# Mutating a minibinder against a Bacteroidales DUF452 family protein

The target was a DUF452 family protein from Bacteroidales.

Target sequence: MRIEWLNKKGSDRVIVFFHGWGMDAAGVSHLQIEDDVLMCYDYRSLDFAFPDLGYYRCIYVVAWSMGVWAADRVISRLEMKPERCVALNGTTRPVDDEYGIPVKIYELTEKGMNERGREKFFLRMLDGADECRKFSGQKPNRGIEEVCEELCRIRELCSGVKGKLNWDKSYISEKDSVFPAQNQLNWCKKEGIPAVSLPGGHYPFYRFRSWREILEK

Starting binder: MDRRDDRRDRRRDDDDDESDFSFVAMFKKLFRLLQSAMRLGSSRGSLRGFERVLEEFERPARENDDFDDIEKEMMEAMLQLIRRRLRRRASS

In silico complex, binder last:
């Protein structure tokens, strides 16, 4: 797993952000930053070299899509107690017919993943022509071979020991065409997680102006 | 720069771009249909509406020459998932 500071200005608060598959910093570059933000991405492995976060008064977790699964495994191993954990369009069982992306759909997405397949995935995750136009300037700079390996490794690692992370809420996009909204609702009901409905598709970050807004809404 | 040049080449091959857009649009409709199917248990009239809509997707899922084999398999897998959810609710 790769780790990158999006902002490190000596705030007493840090947001640990777990990104989705195939993404990098570009995909969230429009969000206003008031706190320190540490981004986790590239789930070809969940091994990590986490910086010491003991300086911070408050630690928050934000996780999108596959990041919800990754945060659950990674944060549980650190034995830290985040002040708040917020999920967006994801669950801790991301490859599952009831709680995740349907198993066969995941397998076929993996089998069909190439440059054209990645562009079709971007179209699936975005809601309408305006979002597609905005996102064209925010596409990740990750090679196709790397992101293909990431899909495979996530599927292999999903059988690992489930974490114990408590989620304070989950945002669920009404038109999510990647991660079925009903499967996310099933997960929220099973785990006792408050669900908050969002308009739009799988990529939720045009619904927010800042990282704080994600935490506070 | 190669990404921009690749897009220009793809735009000049309008058949591939139209196929990708058509597939994604239909696949998005299937996700909306799945969400509606999960809520179906409160209305019997909705079952007939769902069957009619599913029939409209089944022919393209099997027979559309513009869809590649992976796209056809994804459409069929999604249709089977929706049908299983409808049958499970109808039996409950």
């Amino acid at each position: 797993m790769r780790i990158e500071w999006l902002n490190k200005k000596g705030s007493d608060r840090v947001i640990v952000f777990f990104h989705g598959w195939g993404m990098d910093a570009a995909g969230v570059s429009h969000l206003q930053i008031e706190d320190d933000v540490l981004m986790c991405y590239d789930y070809r492995s969940l091994d990590f070299a986490f910086p010491d976060l003991g300086y911070y008064r408050c630690i928050y977790v934000v996780a999108w899509s596959m990041g919800v699964w990754a945060a659950d495994r990674v944060i549980s191993r650190l034995e830290m107690k985040p002040e708040r954990c917020v999920a967006l369009n994801g669950t801790t069982r991301p490859v599952d017919d009831e709680y995740g992306i349907p198993v066969k759909i995941y397998e076929l997405t993996e089998k069909g993943m190439n440059e054209r397949g990645r562009e079709k995935f971007f179209l699936r995750m975005l809601d309408g022509a305006d979002e597609c136009r905005k996102f064209s300037g925010q596409k990740p700079n990750r090679g196709i071979e790397e992101v293909c390996e990431e899909l495979c490794r996530i599927r292999e690692l999903c059988s690992g020991v489930k974490g114990k992370l408590n989620w304070d809420k989950s945002y669920i996009s009404e038109k999510d065409s990647v991660f079925p909204a009903q499967n996310q609702l099933n997960w929220c009901k099973k785990e006792g997680i408050p669900a908050v409905s969002l308009p739009g598709g799988h990529y939720p970050f045009y619904r927010f102006r800042s990282w704080r807004e994600i935490l506070e809404k | 720069m190669d990404r921009r040049d690749d897009r220009r080449d793809r735009r000049r091959d309008d058949d591939d771009d139209e196929s990708d857009f058509s597939f994604v649009a239909m696949f998005k409709k299937l996700f909306r249909l799945l969400q509606s199917a999960m809520r179906l248990g409160s209305s019997r009239g909705s079952l007939r509406g769902f069957e009619r809509v599913l029939e409209e997707f089944e022919r393209p899922a099997r027979e559309n020459d513009d869809f590649d084999d992976i796209e056809k398999e994804m459409m069929e897998a999604m249709l089977q998932l929706i049908r299983r959810r409808l049958r499970r609710r109808a039996s409950s």

All structures and binding effects described here were computed, and none has been checked by experiment.

## Helix 1 and the target's S177–P180 loop

The first variant, R7->I + R10->Q, left predicted affinity about level. Neither helix 1 position had a steady contact with the target before or after, which probably explains why removing the charges mattered little. The starting sequence remained the working design.

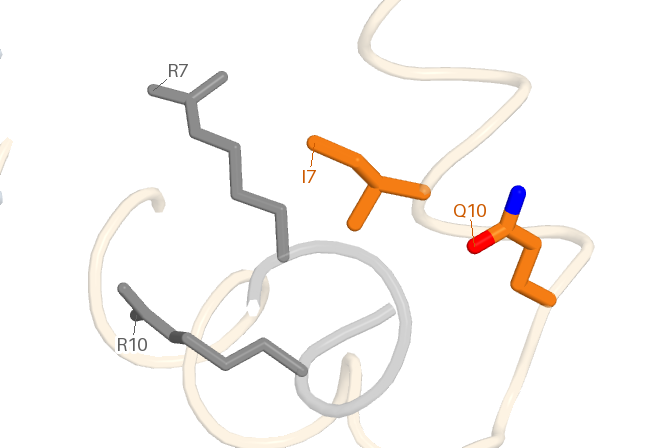
R7->I + R10->Q with the old binder laid onto the new pose, old side chains gray and new ones orange; target residues, blue in close-ups, are too distant to appear here. The close-ups each come from a single predicted structure, whose polar contacts are dashed; some don't hold up in repeat predictions, and the text doesn't count them.

With R7->Y + F31->W + L81->R + R85->K, predicted affinity fell sharply. The binder adopted a different pose: F31 had rested on target S177, V178 and P180, whereas W31 lay against E174 and K175. On helix 3, position 81 moved from target P102 to Q182, and K85 lacked the arginine's hydrogen bonds to target N183 and the D97 backbone. The larger ring, the new charge at a nonpolar contact and the lost bonds were all possible causes.

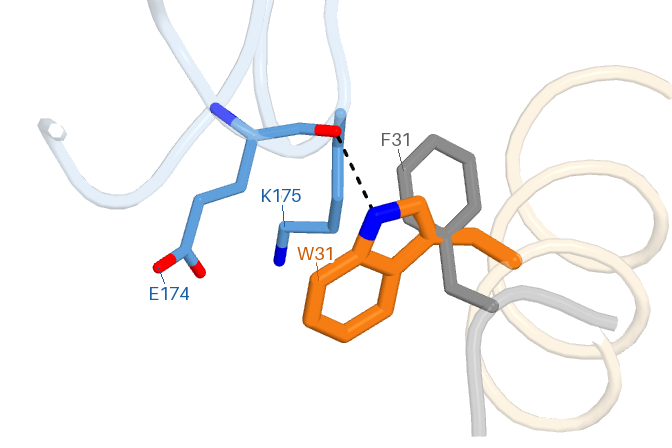
F31->W near target E174 and K175, with the old binder laid onto the new pose.

F31->M + E73->K made little difference to predicted affinity. M31 still reached target S177 and P180, though not V178. On helix 3, K73 stayed against target L108 but gave up the salt bridge to K111, suggesting that this charge pair was dispensable.

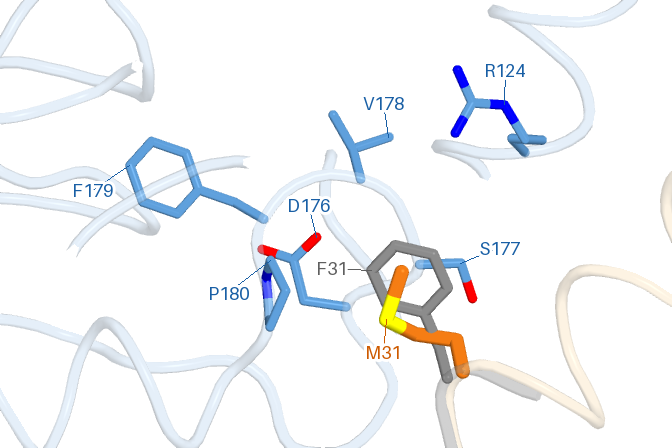
F31->M beside target R124 and the D176–P180 loop.

Predicted affinity also held steady for S19->W + F31->A. Alanine kept only the contact with target S177, while W19 reached target L123 where serine had merely grazed R116. Either the ring at 31 contributed little, or the tryptophan made up for its loss.

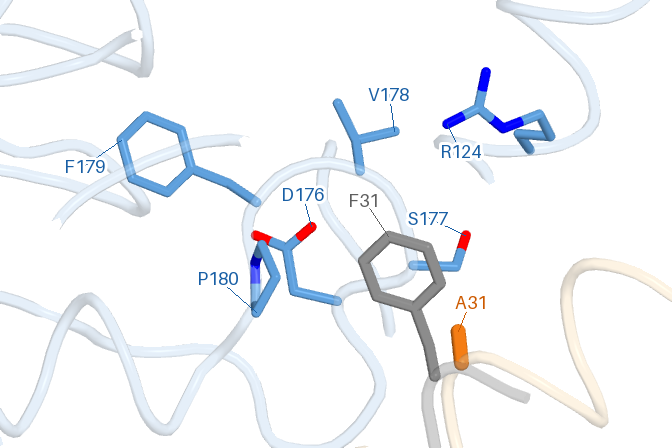
F31->A with target R124 and D176–P180.

R10->T + L34->Q + M38->L + E73->G produced no clear shift in predicted affinity. T10 made no steady contact, Q34 loosened the hold on target P180, and L38 took over methionine's place against target Q182. Glycine removed most of position 73's contact with target L108 and its bridge to K111, again suggesting that the glutamate was optional, although binder R84 gained a bridge to target D97.

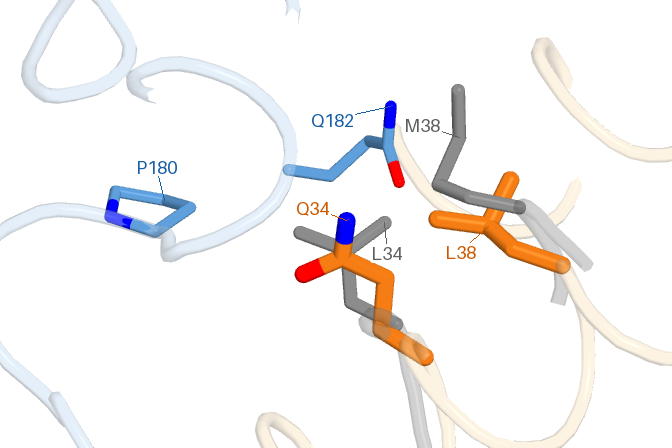
M38->L and L34->Q next to target P180 and Q182.

After K28->V + D68->Q, predicted affinity was much the same. Valine lost the lysine's hydrogen bonds to the backbone of target L123 and L126 but still touched S177. In a binder loop, Q68 replaced a salt bridge to target K120 with a hydrogen bond and leaned on R116. Binder D20 also paired with that lysine, perhaps compensating. No mutation had yet been kept.

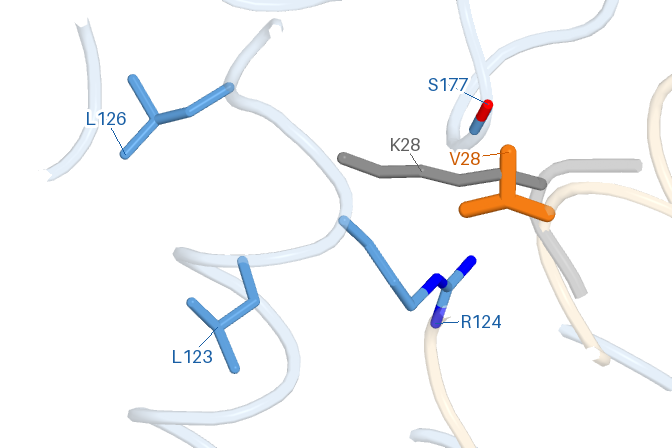
K28->V among target L123, R124, L126 and S177.

## The surface around target P102 and I105

Predicted affinity rose with R39->Q + S46->A + E71->D + M74->F. On helix 3, M74 had touched only target L108, while F74 spread across I105, L108 and T109, a largely nonpolar patch suited to an aromatic ring. Q39 added a hydrogen bond from helix 1 to target Q182, D71 preserved the salt bridge to target K120, and position 46 on helix 2 stayed out of contact. Broader packing and the new bond may both have helped, but neither was tested alone. This became the working design.

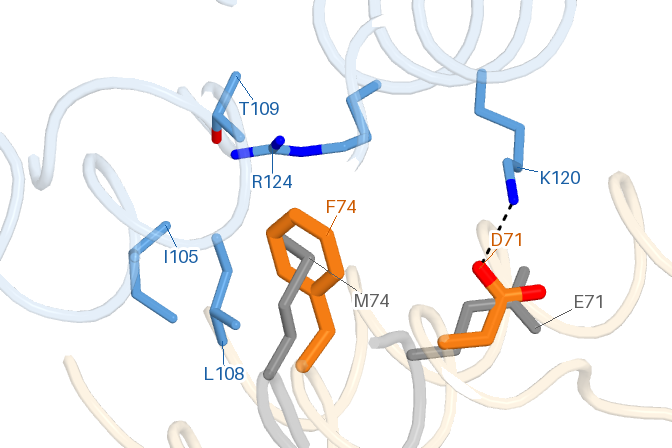
M74->F and E71->D with target I105, L108, T109, K120 and R124.

With S19->Q + L34->Y, predicted affinity rose again, and both mutations were carried forward. Q19, like serine, only brushed target R116. Y34 came lightly against target D97, P102 and P180, where leucine by then had no steady contact. Such faint contacts do not explain the gain well, though new salt bridges from binder R85 and R88 to target E98 may have contributed.

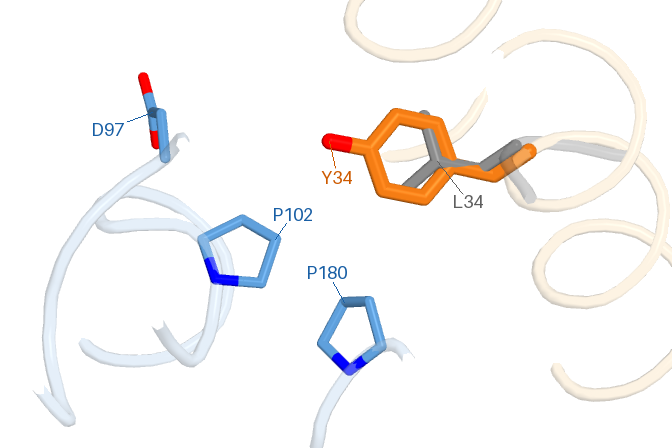
L34->Y near target D97, P102 and P180.

I70->Q + M78->W + L81->M + R88->K, all on helix 3, lowered predicted affinity. Q70 largely lost isoleucine's packing on target K111 and G112, M81 kept target P102 but lost I105, and K88 dropped the bridge to target E98. W78 extended its reach from target I105 to P102 and P180, yet that extra surface apparently did not offset the other changes.

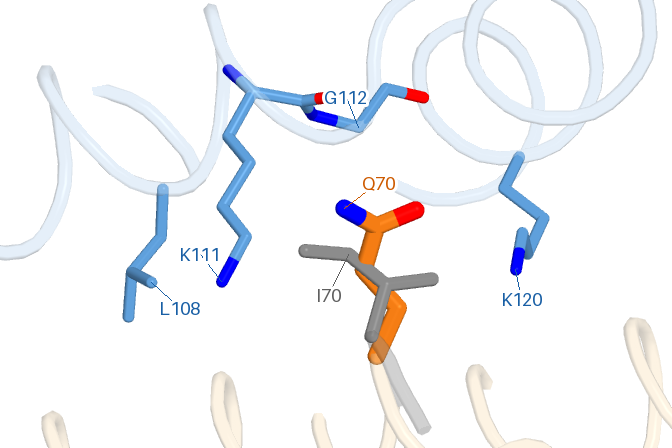
I70->Q with target L108, K111, G112 and K120.

## Around the target's R116–R124 stretch

Predicted affinity hardly moved for D20->I + I70->F, and the pair was not kept. On helix 1, I20 lost the salt bridge to target R116 but lay against R116, E119 and K120, whose long side chains offer some nonpolar surface. Binder D68 picked up a bridge to that arginine, possibly covering the loss. F70 retained the contacts with target K111 and G112.

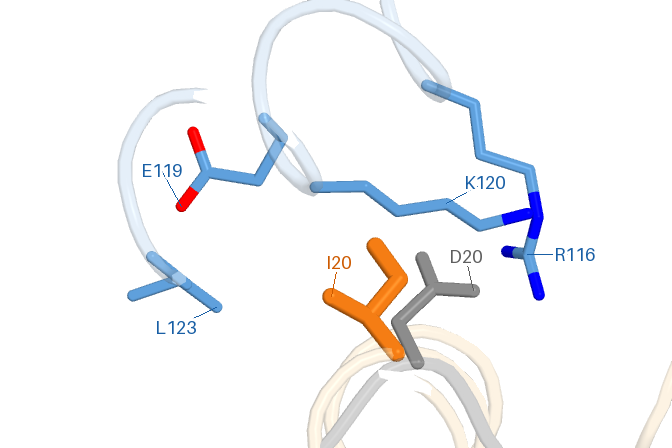
D20->I beside target R116, E119, K120 and L123.

F27->Q + K28->P + I70->V + R84->Y brought a steep fall in predicted affinity. Q27 hydrogen-bonded to target R124 but lost the ring's contact with I105. P28 gave up the bonds to the target backbone, Y84 lost the bridge to target D97, and V70 kept its partners. Valine had earlier been tolerated at 28 without those bonds, so proline's tendency to distort a helix seemed a likelier problem there.

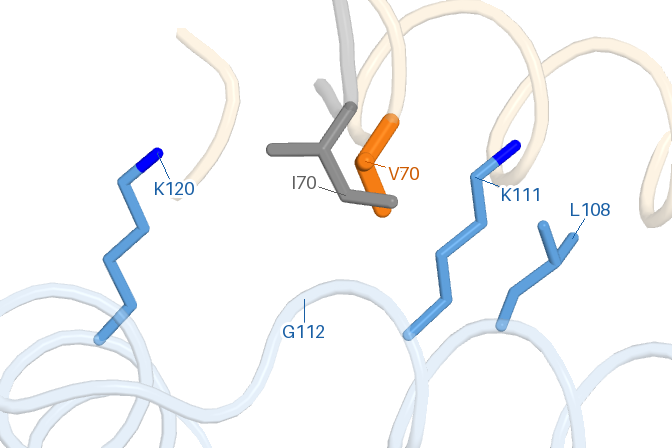
I70->V among target L108, K111, G112 and K120.

For Q39->L + A77->H, predicted affinity fell. Position 39 only skimmed target Q182 with either residue. On helix 3, histidine pressed against target K104 and I105, which alanine had scarcely reached, while binder F21, K28 and L81 each lost packing. The larger side chain may have kept the helices from seating closely.

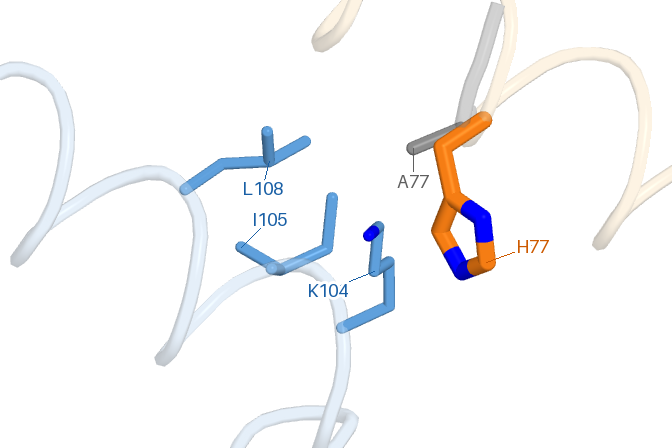
A77->H facing target K104, I105 and L108.

Predicted affinity dropped a long way with V24->Y + K28->Y. Y24 still met target L123 and R124 but lost K120. Y28 made only glancing contact with target K175 and S177, in place of the lysine's packing and backbone bonds. Two large rings one helical turn apart may have been too much bulk for this face.

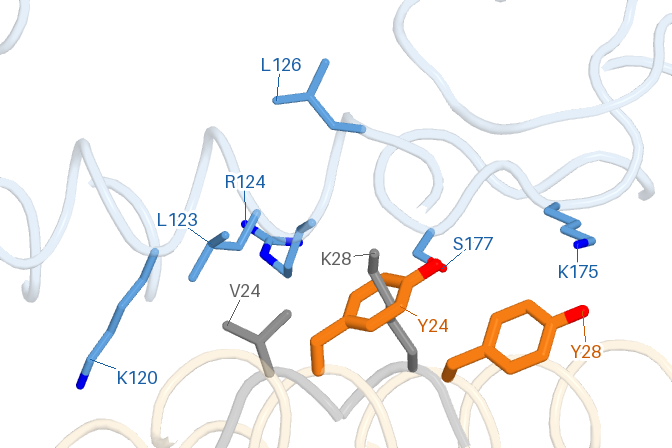
V24->Y + K28->Y with target K120, L123, R124, L126, K175 and S177.

F21->M + R88->Y left predicted affinity essentially unchanged. Methionine retained little of the ring's packing on target L123, and tyrosine lost the salt bridge to target E98. Both contacts therefore looked expendable, which also weakened the case for the R88 bridge as a cause of earlier outcomes.

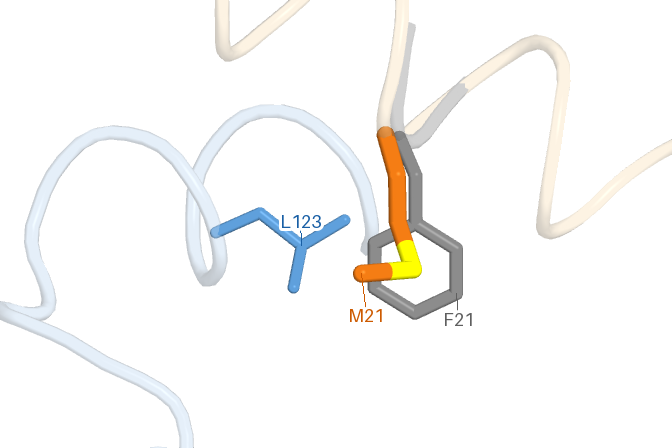
F21->M next to target L123.

V24->A + F74->I was also neutral for predicted affinity. A24 kept only target L123, and I74 only target L108, which binder I70 now touched too. Position 24 thus tolerated a smaller residue. The result also cautioned against crediting F74 alone for the earlier rise, since its broader packing disappeared here at no clear cost.

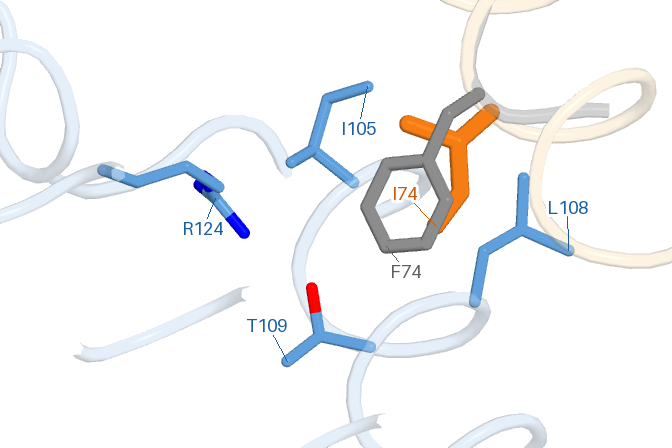
F74->I with target I105, L108, T109 and R124.

A fall in predicted affinity followed D20->Y + F27->R. Y20 exchanged the salt bridge to target R116 for a hydrogen bond and added contact with L123. R27 lost target I105 and placed a positive charge near R124. As position 20 had already tolerated losing its charge, repulsion and lost packing at 27 were the likelier explanation, though tyrosine's bulk could not be excluded.

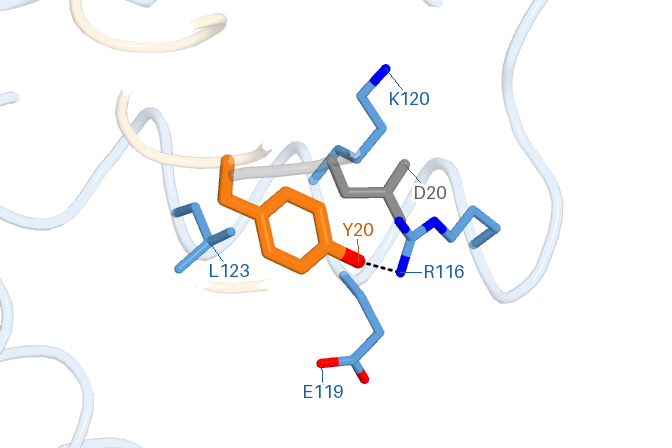
D20->Y near target R116, E119, K120 and L123.

## The binder loop and the start of helix 3

With Q19->Y + D68->I, predicted affinity fell. Position 19 remained at the fringe of target R116, while isoleucine could not replace the aspartate's salt bridge to target K120. The glutamine tolerated earlier had still hydrogen-bonded to that lysine, suggesting a preference for a polar group at 68. Binder F21, F23 and F27 also lost packing.

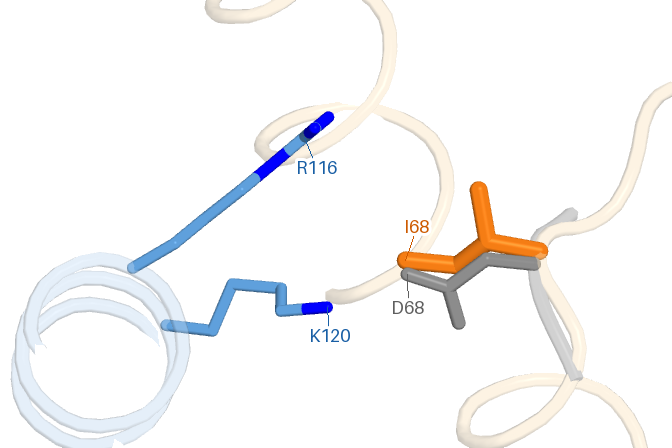
D68->I beside target R116 and K120.

D20->Q + I70->W + E73->M + M78->F sent predicted affinity sharply down. Q20 lost the salt bridge to target R116, and M73 the one to target K111. W70 and F78 kept their predecessors' partners, but binder F27 came away from target I105. Each bridge had been removed before without clear cost, so their joint loss or crowding by the larger rings may have been responsible.

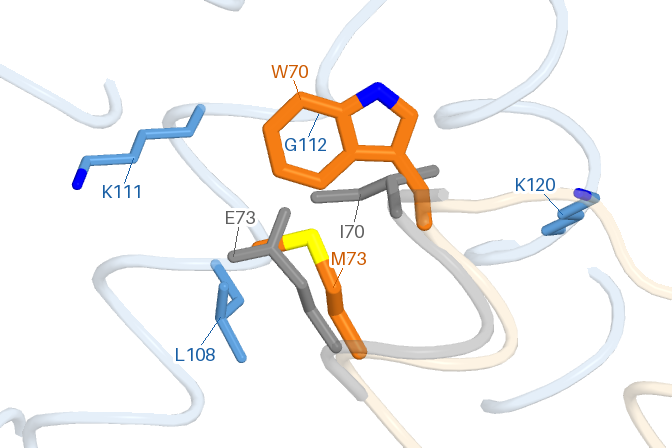
I70->W and E73->M with target L108, K111, G112 and K120.

## The interface as a whole

The best design overall was the working design carrying S19->Q + L34->Y + R39->Q + S46->A + E71->D + M74->F. Its predicted affinity exceeded that of the start, and its interface was modeled with confidence.

Final binder: MDRRDDRRDRRRDDDDDEQDFSFVAMFKKLFRLYQSAMQLGSSRGALRGFERVLEEFERPARENDDFDDIDKEFMEAMLQLIRRRLRRRASS

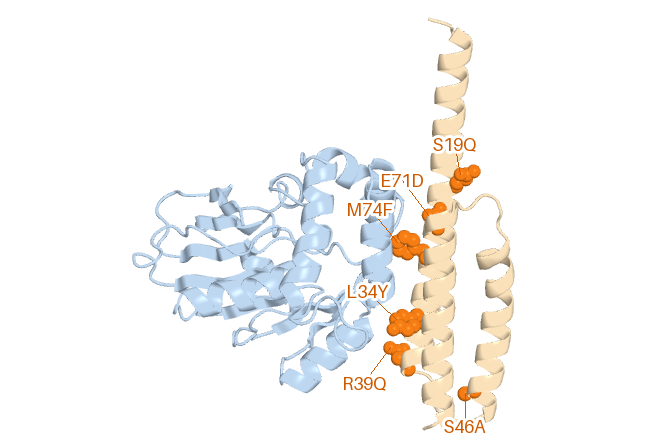
The final complex, with the target pale blue, the binder pale orange and side chains that differ from the start as orange spheres.

The predictions favored nonpolar packing flanked by complementary charges. Binder F27, F74, M78 and L81 gathered around target I105, with V24 against L123 and R124 and F31 on the D176–P180 loop. Binder D16, D20, D68 and D71 met target R116 and K120, while binder R84, R85 and R88 met target D97 and E98.

Because mutations always came in groups, the preferences at single positions remained inferences. The predictions favored phenylalanine at binder position 27, whose contact with target I105 vanished in several weaker variants. They also favored small residues at 24 and 77, a hydrogen-bond acceptor at 68, an acid at 71, isoleucine or phenylalanine at 70 and 74, and Y34 together with Q19. Positions 21, 31, 73 and 88 allowed some latitude. They argued against proline at 28, a polar or positive residue at 27, paired tyrosines at 24 and 28, and combinations that put tryptophan at 31, 70 or 78.